Researcher: A tyrosine on one of the target's helices sits against several side chains of our starting nanobody. The target is a DNA-binding transcriptional regulator with an XRE-family HTH domain, from Tissierellia.

Target sequence: MEKIKLGQTIKKYRIKKGITIRELSQTTSISTGFIGDIEANRSRPSYENLVKLVQALDIPIEDIFTTNK

Starting nanobody: EVQLVESGGGVVQPGRSLRLSCAASGFTISDSDMHWVRQAPGKGLEWIGNIDDKGTTYYNPSLKSLVTISRDDSTNTLYLQMNSLRAEDTAIYYCARLAPASDGSDGGYEISWGKGTLVTVSS

Structure prediction before any mutation:
């Protein structure tokens, strides 16, 4: 069983895509405050919101699973 | 203890269908976000899809027409149905559980992996 730290991955891909938290919020309908909390590893997104973030940022979903496996 | 055991792999001819099973113990699969992931020889992991705790399925767009994920809550078993198999579908197929981290952290998930089952599509 391995812990996954989503915030670093989400922030990495957001910066790579060159968009702000506000722009990501508009695309996903997730609040800017919650995105900030997710990126700081203070909050865990629901699975639905995780999918929205992955799709909006073009994250290969396998990158979420491969941090230690 | 969380355990995931895949089965149903083997050698199949191209064009055939195959159903894989993932028997879960130590948790209730209907309370979890369950995934199928595969790894072809010499390649990285490829996500196939998932079924979440509400029963909603999501699929890799490149595989969507070829696969179906389901579960049987009475036997605590996850399934992957694969159709029209091709040589490129040869891989080790893993099931995985994605769940809130058990260490009390609010910001993460933890993942538990099965050992995998080998599917070989041979002409």
């Amino acid at each position: 069983m391995e812990k996954i730290k989503l915030g670093q991955t989400i922030k990495k891909y957001r910066i790579k895509k060159g968009i702000t938290i506000r722009e990501l919020s508009q695309t996903t309908s997730i609040s800017t405050g919650f995105i900030g909390d997710i990126e700081a590893n203070r909050s865990r997104p629901s699975y639905e919101n995780l999918v929205k973030l992955v799709q909006a940022l073009d994250i290969p979903i396998e990158d979420i699973f491969t941090t230690n496996k | 203890e969380v355990q995931l055991v895949e089965s149903g792999g083997g050698v199949v001819q191209p064009g055939r269908s195959l159903r894989l099973s993932c028997a879960a113990s130590g948790f209730t699969i209907s309370d979890s976000d369950m995934h199928w992931v595969r790894q072809a020889p010499g390649k990285g992991l490829e996500w196939i899809g998932n079924i979440d705790d509400k029963g909603t399925t999501y699929y890799n767009p490149s595989l969507k027409s070829l696969v179906t994920i389901s579960r049987d809550d009475s036997t605590n078993t996850l399934y992957l149905q694969m159709n029209s198999l091709r040589a490129e579908d040869t891989a080790i197929y893993y099931c995985a559980r994605l769940a809130p981290a058990s260490d009390g952290s609010d910001g993460g998930y933890e993942i538990s992996w099965g050992k995998g089952t080998l599917v070989t599509v041979s002409s």

How do they meet?

Modeller: All the structures and binding changes here are computed predictions, not observations. Numbering runs sequentially along each chain, without an antibody scheme. All three binder CDRs touch that tyrosine, Tyr47, while the framework covers target Phe65. CDR3 also pairs its backbone with the target's N-terminal strand.

Researcher: What does Y109R do in CDR3?

Modeller: It is predicted to be deleterious. Binder Tyr109 pairs backbones with target Ile4, rests against Leu6 and Arg44, and hydrogen-bonds to the Pro45 backbone. The arginine candidate has no reliable pose, so repulsion from target Arg44 is only a possibility. The starting design remains the current lead.

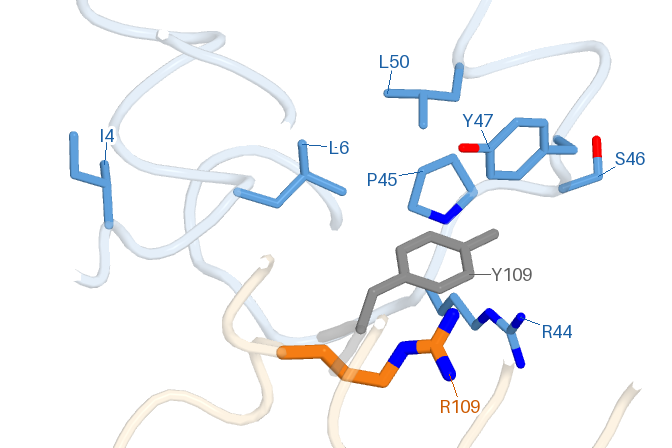
Y109R near target Leu6, Arg44 and Pro45, with the old side chain gray, the new one orange and target residues blue. The close-ups each come from a single predicted structure, whose polar contacts are dashed; the text follows the consensus of the predictions, so the two can differ.

Researcher: And S105E/Y109M, both in CDR3?

Modeller: That pair is predicted to be neutral and is not kept. Methionine preserves the backbone pairing and packing but loses the bond to target Pro45. Binder position 105 trades a hydrogen bond to target Lys3 for a salt bridge with Lys5 and a backbone hydrogen bond to Arg44. Gains may offset losses.

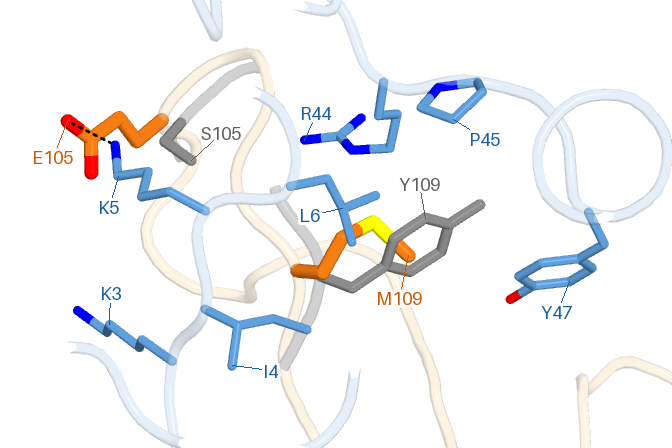
S105E/Y109M with target Lys3, Ile4, Lys5 and Arg44.

Researcher: What about D33I/G107P, in CDR1 and CDR3?

Modeller: Predicted to be beneficial, this becomes the current lead. Isoleucine lies against target Tyr47, as aspartate does. Proline settles against target Arg42 and Ser43, which glycine only grazes, and may stiffen the loop. The salt bridge to target Lys3 also passes from binder Asp103 to Asp106. Neither substitution can take sole credit.

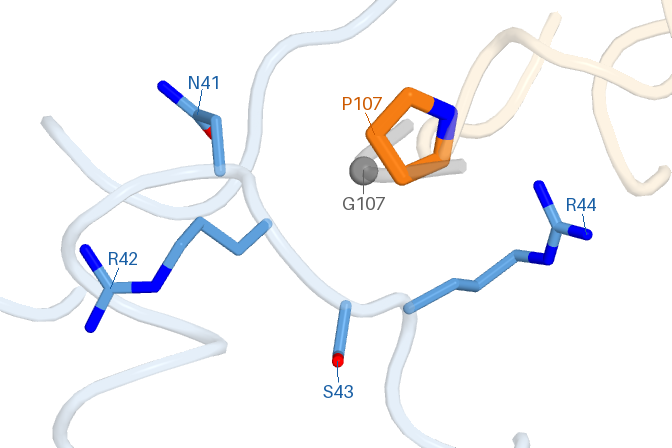
G107P beside target Asn41, Arg42, Ser43 and Arg44.

Researcher: How does L98F fare, near the start of CDR3?

Modeller: It is predicted to be beneficial and is carried forward. Leucine touches target Tyr47, whereas phenylalanine also reaches Leu50 and Ile64. The larger ring probably fills a hydrophobic recess between the helices.

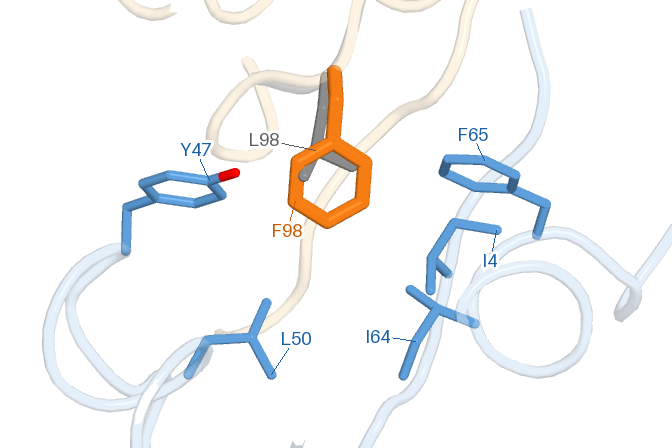
L98F among target Tyr47, Leu50, Ile64 and Phe65.

Researcher: What happens with P107G/G108V?

Modeller: The prediction is strongly deleterious, so the current lead stands. The proline's packing against target Arg42 and Ser43 goes. Valine meets target Lys3 and Lys5, but binder positions 106 and 108 lose their backbone hydrogen bonds to target Arg44, suggesting a less suitable loop shape.

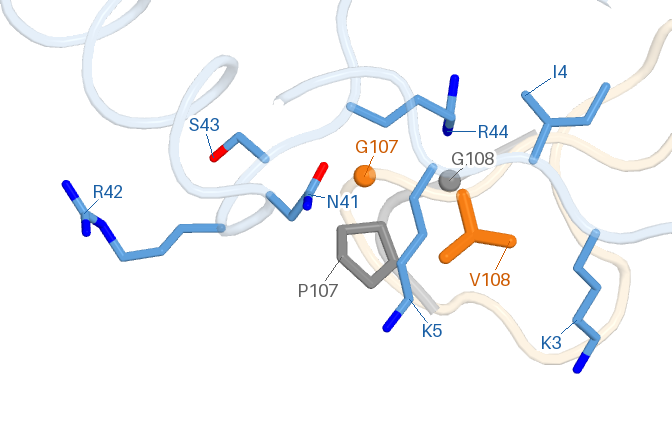
P107G/G108V with target Lys3, Lys5, Arg42 and Arg44.

Researcher: And I33F/F98Y?

Modeller: This candidate is predicted to be strongly deleterious and is dropped. Binder Phe33 still touches target Tyr47, but binder Asn50 loses its hydrogen bond to that residue. Binder Tyr98 bonds to the target's Ile64 backbone and gives up Leu50. Burying a hydroxyl may be costly, though the two effects cannot be separated.

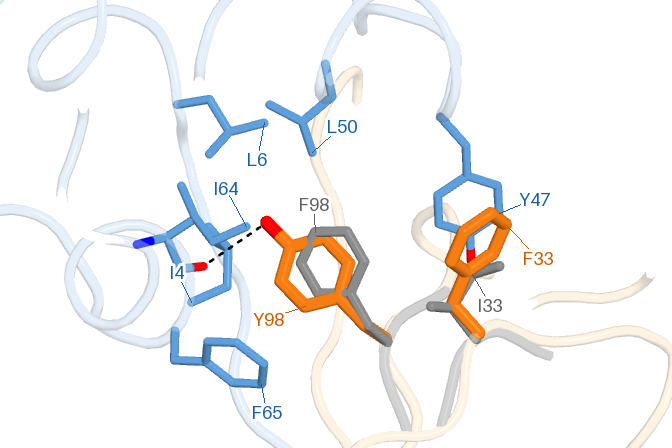
I33F/F98Y with target Tyr47, Leu50, Ile64 and Phe65.

Researcher: What comes of F98V/E110I?

Modeller: It is predicted to be strongly deleterious, leaving the current lead unchanged. No trustworthy pose emerges to explain why. Valine may be too short to reach target Leu50 and Ile64, while isoleucine removes a CDR3 charge beside target Met1.

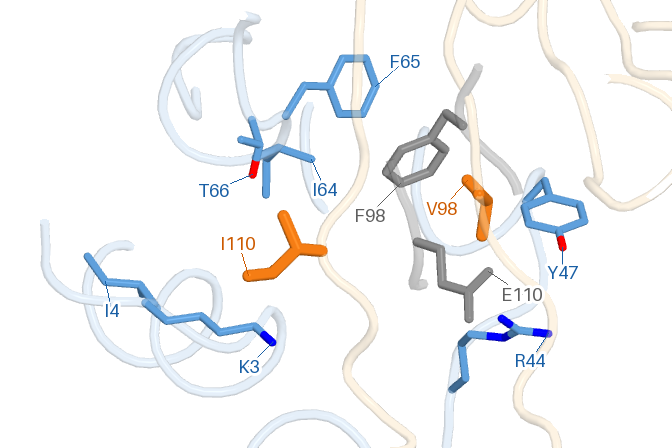
F98V/E110I near target Lys3, Tyr47 and Ile64.

Researcher: How about I111Y/S112V, at the end of CDR3?

Modeller: Also strongly deleterious in the prediction, and not kept. Binder Ile111 pairs backbones with target Glu2 and nestles against Ile4 and Phe65, while binder Ser112 only brushes target Met1. Tyrosine might crowd that spot, but the new placement is too uncertain to tell.

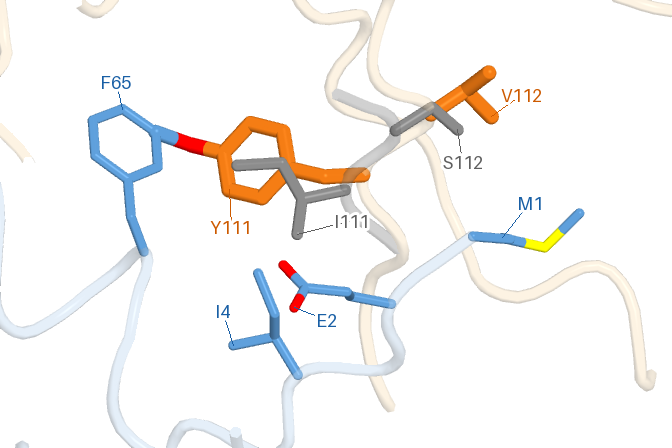
I111Y/S112V with target Met1, Glu2, Ile4 and Phe65.

Researcher: What does N50Q/Y109V give?

Modeller: The pair is predicted to be strongly deleterious and is set aside. In the current lead, CDR2's Asn50 hydrogen-bonds to target Tyr47, and binder Tyr109 bonds to the backbone of target Pro45 and Tyr47. A valine side chain cannot make such bonds, but without a dependable pose the cause stays open.

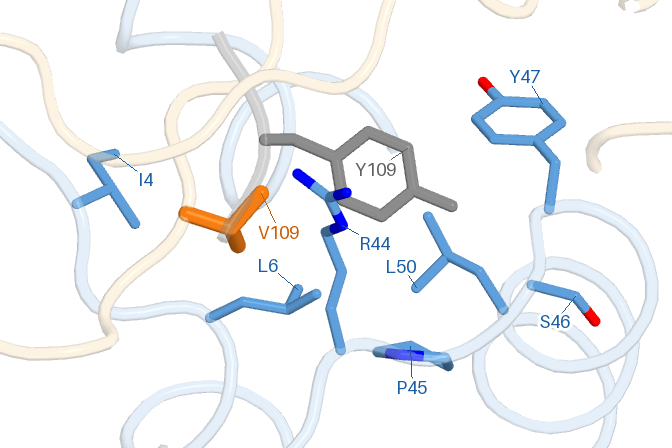
Y109V near target Leu6, Arg44, Pro45 and Tyr47.

Researcher: And F98Y/E110H?

Modeller: A strongly deleterious effect is predicted, so neither is adopted. The complex is too uncertain to show what becomes of binder Phe98's hydrophobic contacts or Glu110's contact with target Met1. Both candidates with tyrosine at 98 fare poorly, but neither isolates it.

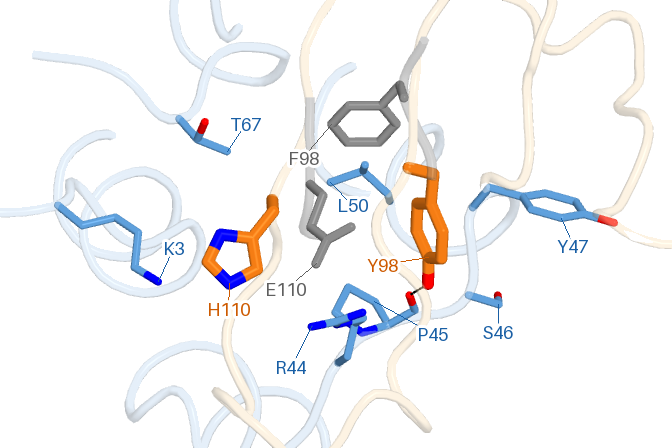
F98Y/E110H near target Lys3, Arg44, Tyr47 and Leu50.

Researcher: What is the outcome of Y109H/I111F?

Modeller: It is predicted to be strongly deleterious, and the current lead stays. The binder shifts, losing its backbone pairing with target Glu2 and Ile4. Histidine hardly reaches target Lys3, and phenylalanine lies against Ile64 and Phe65. That packing apparently cannot replace the strand pairing.

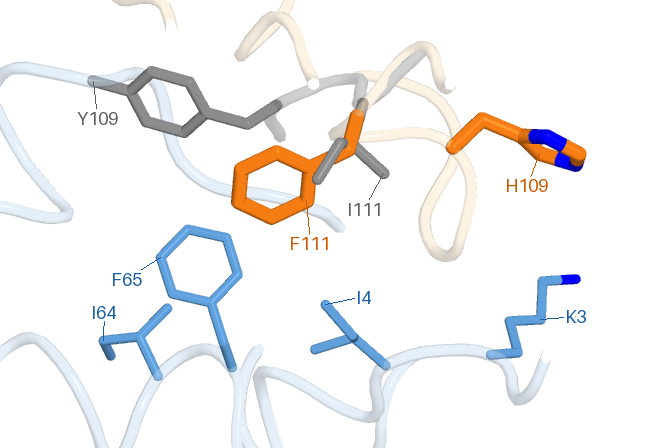
Y109H/I111F with target Lys3, Ile4, Ile64 and Phe65, the old binder laid onto the new pose.

Researcher: What about I33G/G108S?

Modeller: This is predicted to be beneficial and becomes the current lead. Glycine exchanges side-chain packing on target Tyr47 for a backbone hydrogen bond, and binder Phe98 also stops packing there. Serine keeps the backbone bond to target Arg44 and adds contact with Lys3, while binder Pro107 gains target Asn41. Small residues may allow a closer fit, though their individual shares are unknown.

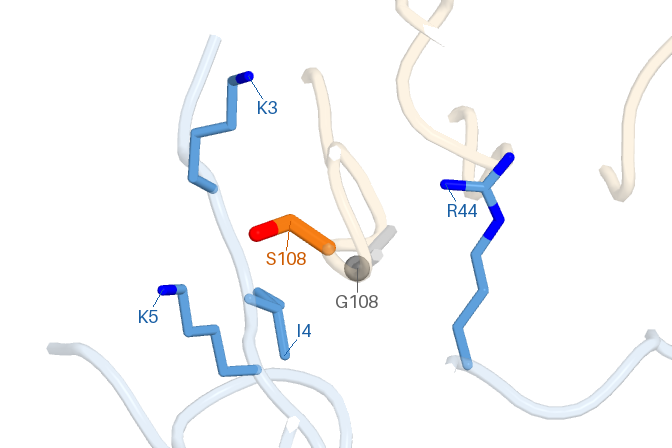
G108S beside target Lys3, Ile4, Lys5 and Arg44.

Researcher: How does D106S/I111R do?

Modeller: Predicted to be strongly deleterious, it is not carried forward. Serine loses the aspartate's salt bridge with target Lys3 and its backbone bond to Arg44. Arginine retains the strand pairing and adds a salt bridge with target Glu2. The losses may dominate, or a charge may sit poorly beside target Ile4 and Phe65.

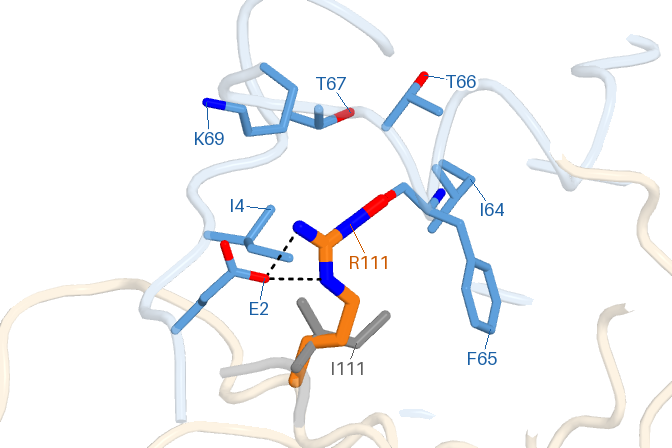
I111R with target Glu2, Ile4 and Phe65.

Researcher: And F98L?

Modeller: The reversal is predicted to be deleterious, so phenylalanine stays. Leucine keeps the backbone hydrogen bond to target Tyr47 but loses Leu50, Ile64 and Phe65. This again suggests that the ring's hydrophobic reach matters.

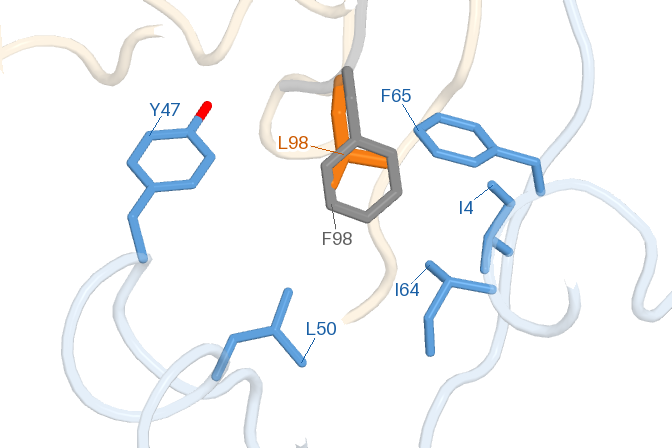
F98L among target Tyr47, Leu50, Ile64 and Phe65.

Researcher: What does Y109W do?

Modeller: It is predicted to be strongly deleterious, and tyrosine is retained. Tryptophan keeps the strand pairing and packing, even adding target Leu50, but loses the bonds to the Pro45 and Tyr47 backbone. The hydroxyl probably helps. Since methionine lacks it too and appears in a neutral pair, tryptophan's rigid bulk may also count.

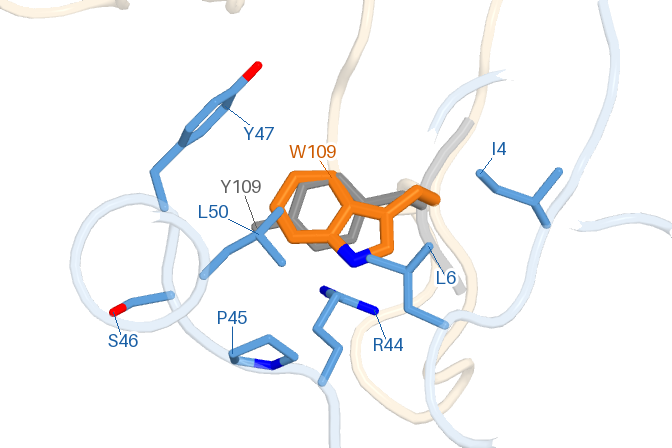
Y109W with target Leu6, Pro45, Tyr47 and Leu50.

Researcher: How about G33Y/Y109H?

Modeller: The prediction is strongly deleterious, and the current lead holds. Binder position 33 swaps its backbone bond to target Tyr47 for side-chain packing. Histidine stays paired with target Ile4 but misses the Pro45 and Tyr47 backbone. Lost hydrogen bonds at either position could be responsible.

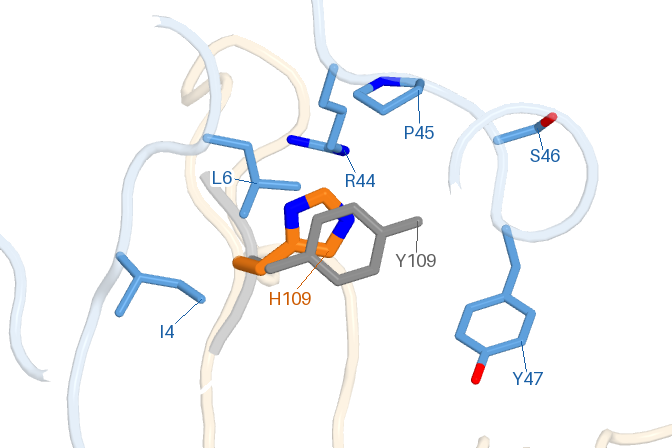
Y109H near target Ile4, Arg44, Pro45 and Tyr47.

Researcher: And D106L/S108I?

Modeller: This candidate is predicted to be strongly deleterious and is dropped. Both positions lose their backbone bonds to target Arg44, and leucine cannot form the salt bridge with Lys3. Binder Asp103 takes over that bridge, and isoleucine lies along target Lys3, Ile4 and Lys5, but these gains seem insufficient.

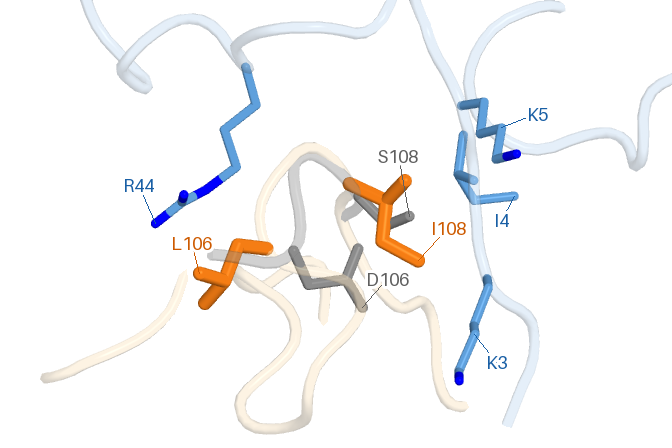
D106L/S108I with target Lys3, Ile4, Lys5 and Arg44.

Researcher: Which design is best overall?

Modeller: The one carrying D33G/L98F/G107P/G108S. It is predicted to bind far better than the start, with a confidently modelled interface.

Its sequence: EVQLVESGGGVVQPGRSLRLSCAASGFTISDSGMHWVRQAPGKGLEWIGNIDDKGTTYYNPSLKSLVTISRDDSTNTLYLQMNSLRAEDTAIYYCARFAPASDGSDPSYEISWGKGTLVTVSS

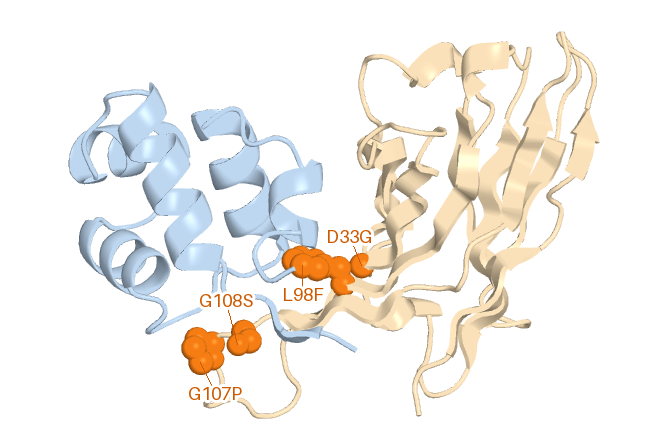
The whole final complex, with the target pale blue, the binder pale orange and side chains that differ from the start as orange spheres.

Researcher: What does this target want from a binder?

Modeller: The predictions favor a CDR3 that pairs with the target's strand at Glu2 and Ile4, with binder Ile111 supplying hydrophobic packing and Tyr109 combining packing with hydrogen bonds. Framework Val37, Trp47 and Trp113 cover target Phe65. Phenylalanine at binder position 98, reaching target Leu50, Ile64 and Phe65, is the best-supported single gain.

On the weaker evidence of paired substitutions, they favor binder Gly33 against target Tyr47, Pro107 against the target's loop, a small residue at 108, and Asp106 facing target Lys3, with the backbone bonds to target Arg44 intact.

They disfavor arginine or tryptophan at binder position 109 and leucine at 98. The pairs also caution against valine or histidine at 109, valine or tyrosine at 98, aromatics at 33 or 111, arginine at 111, and branched hydrophobic residues at 108, even where these add contacts.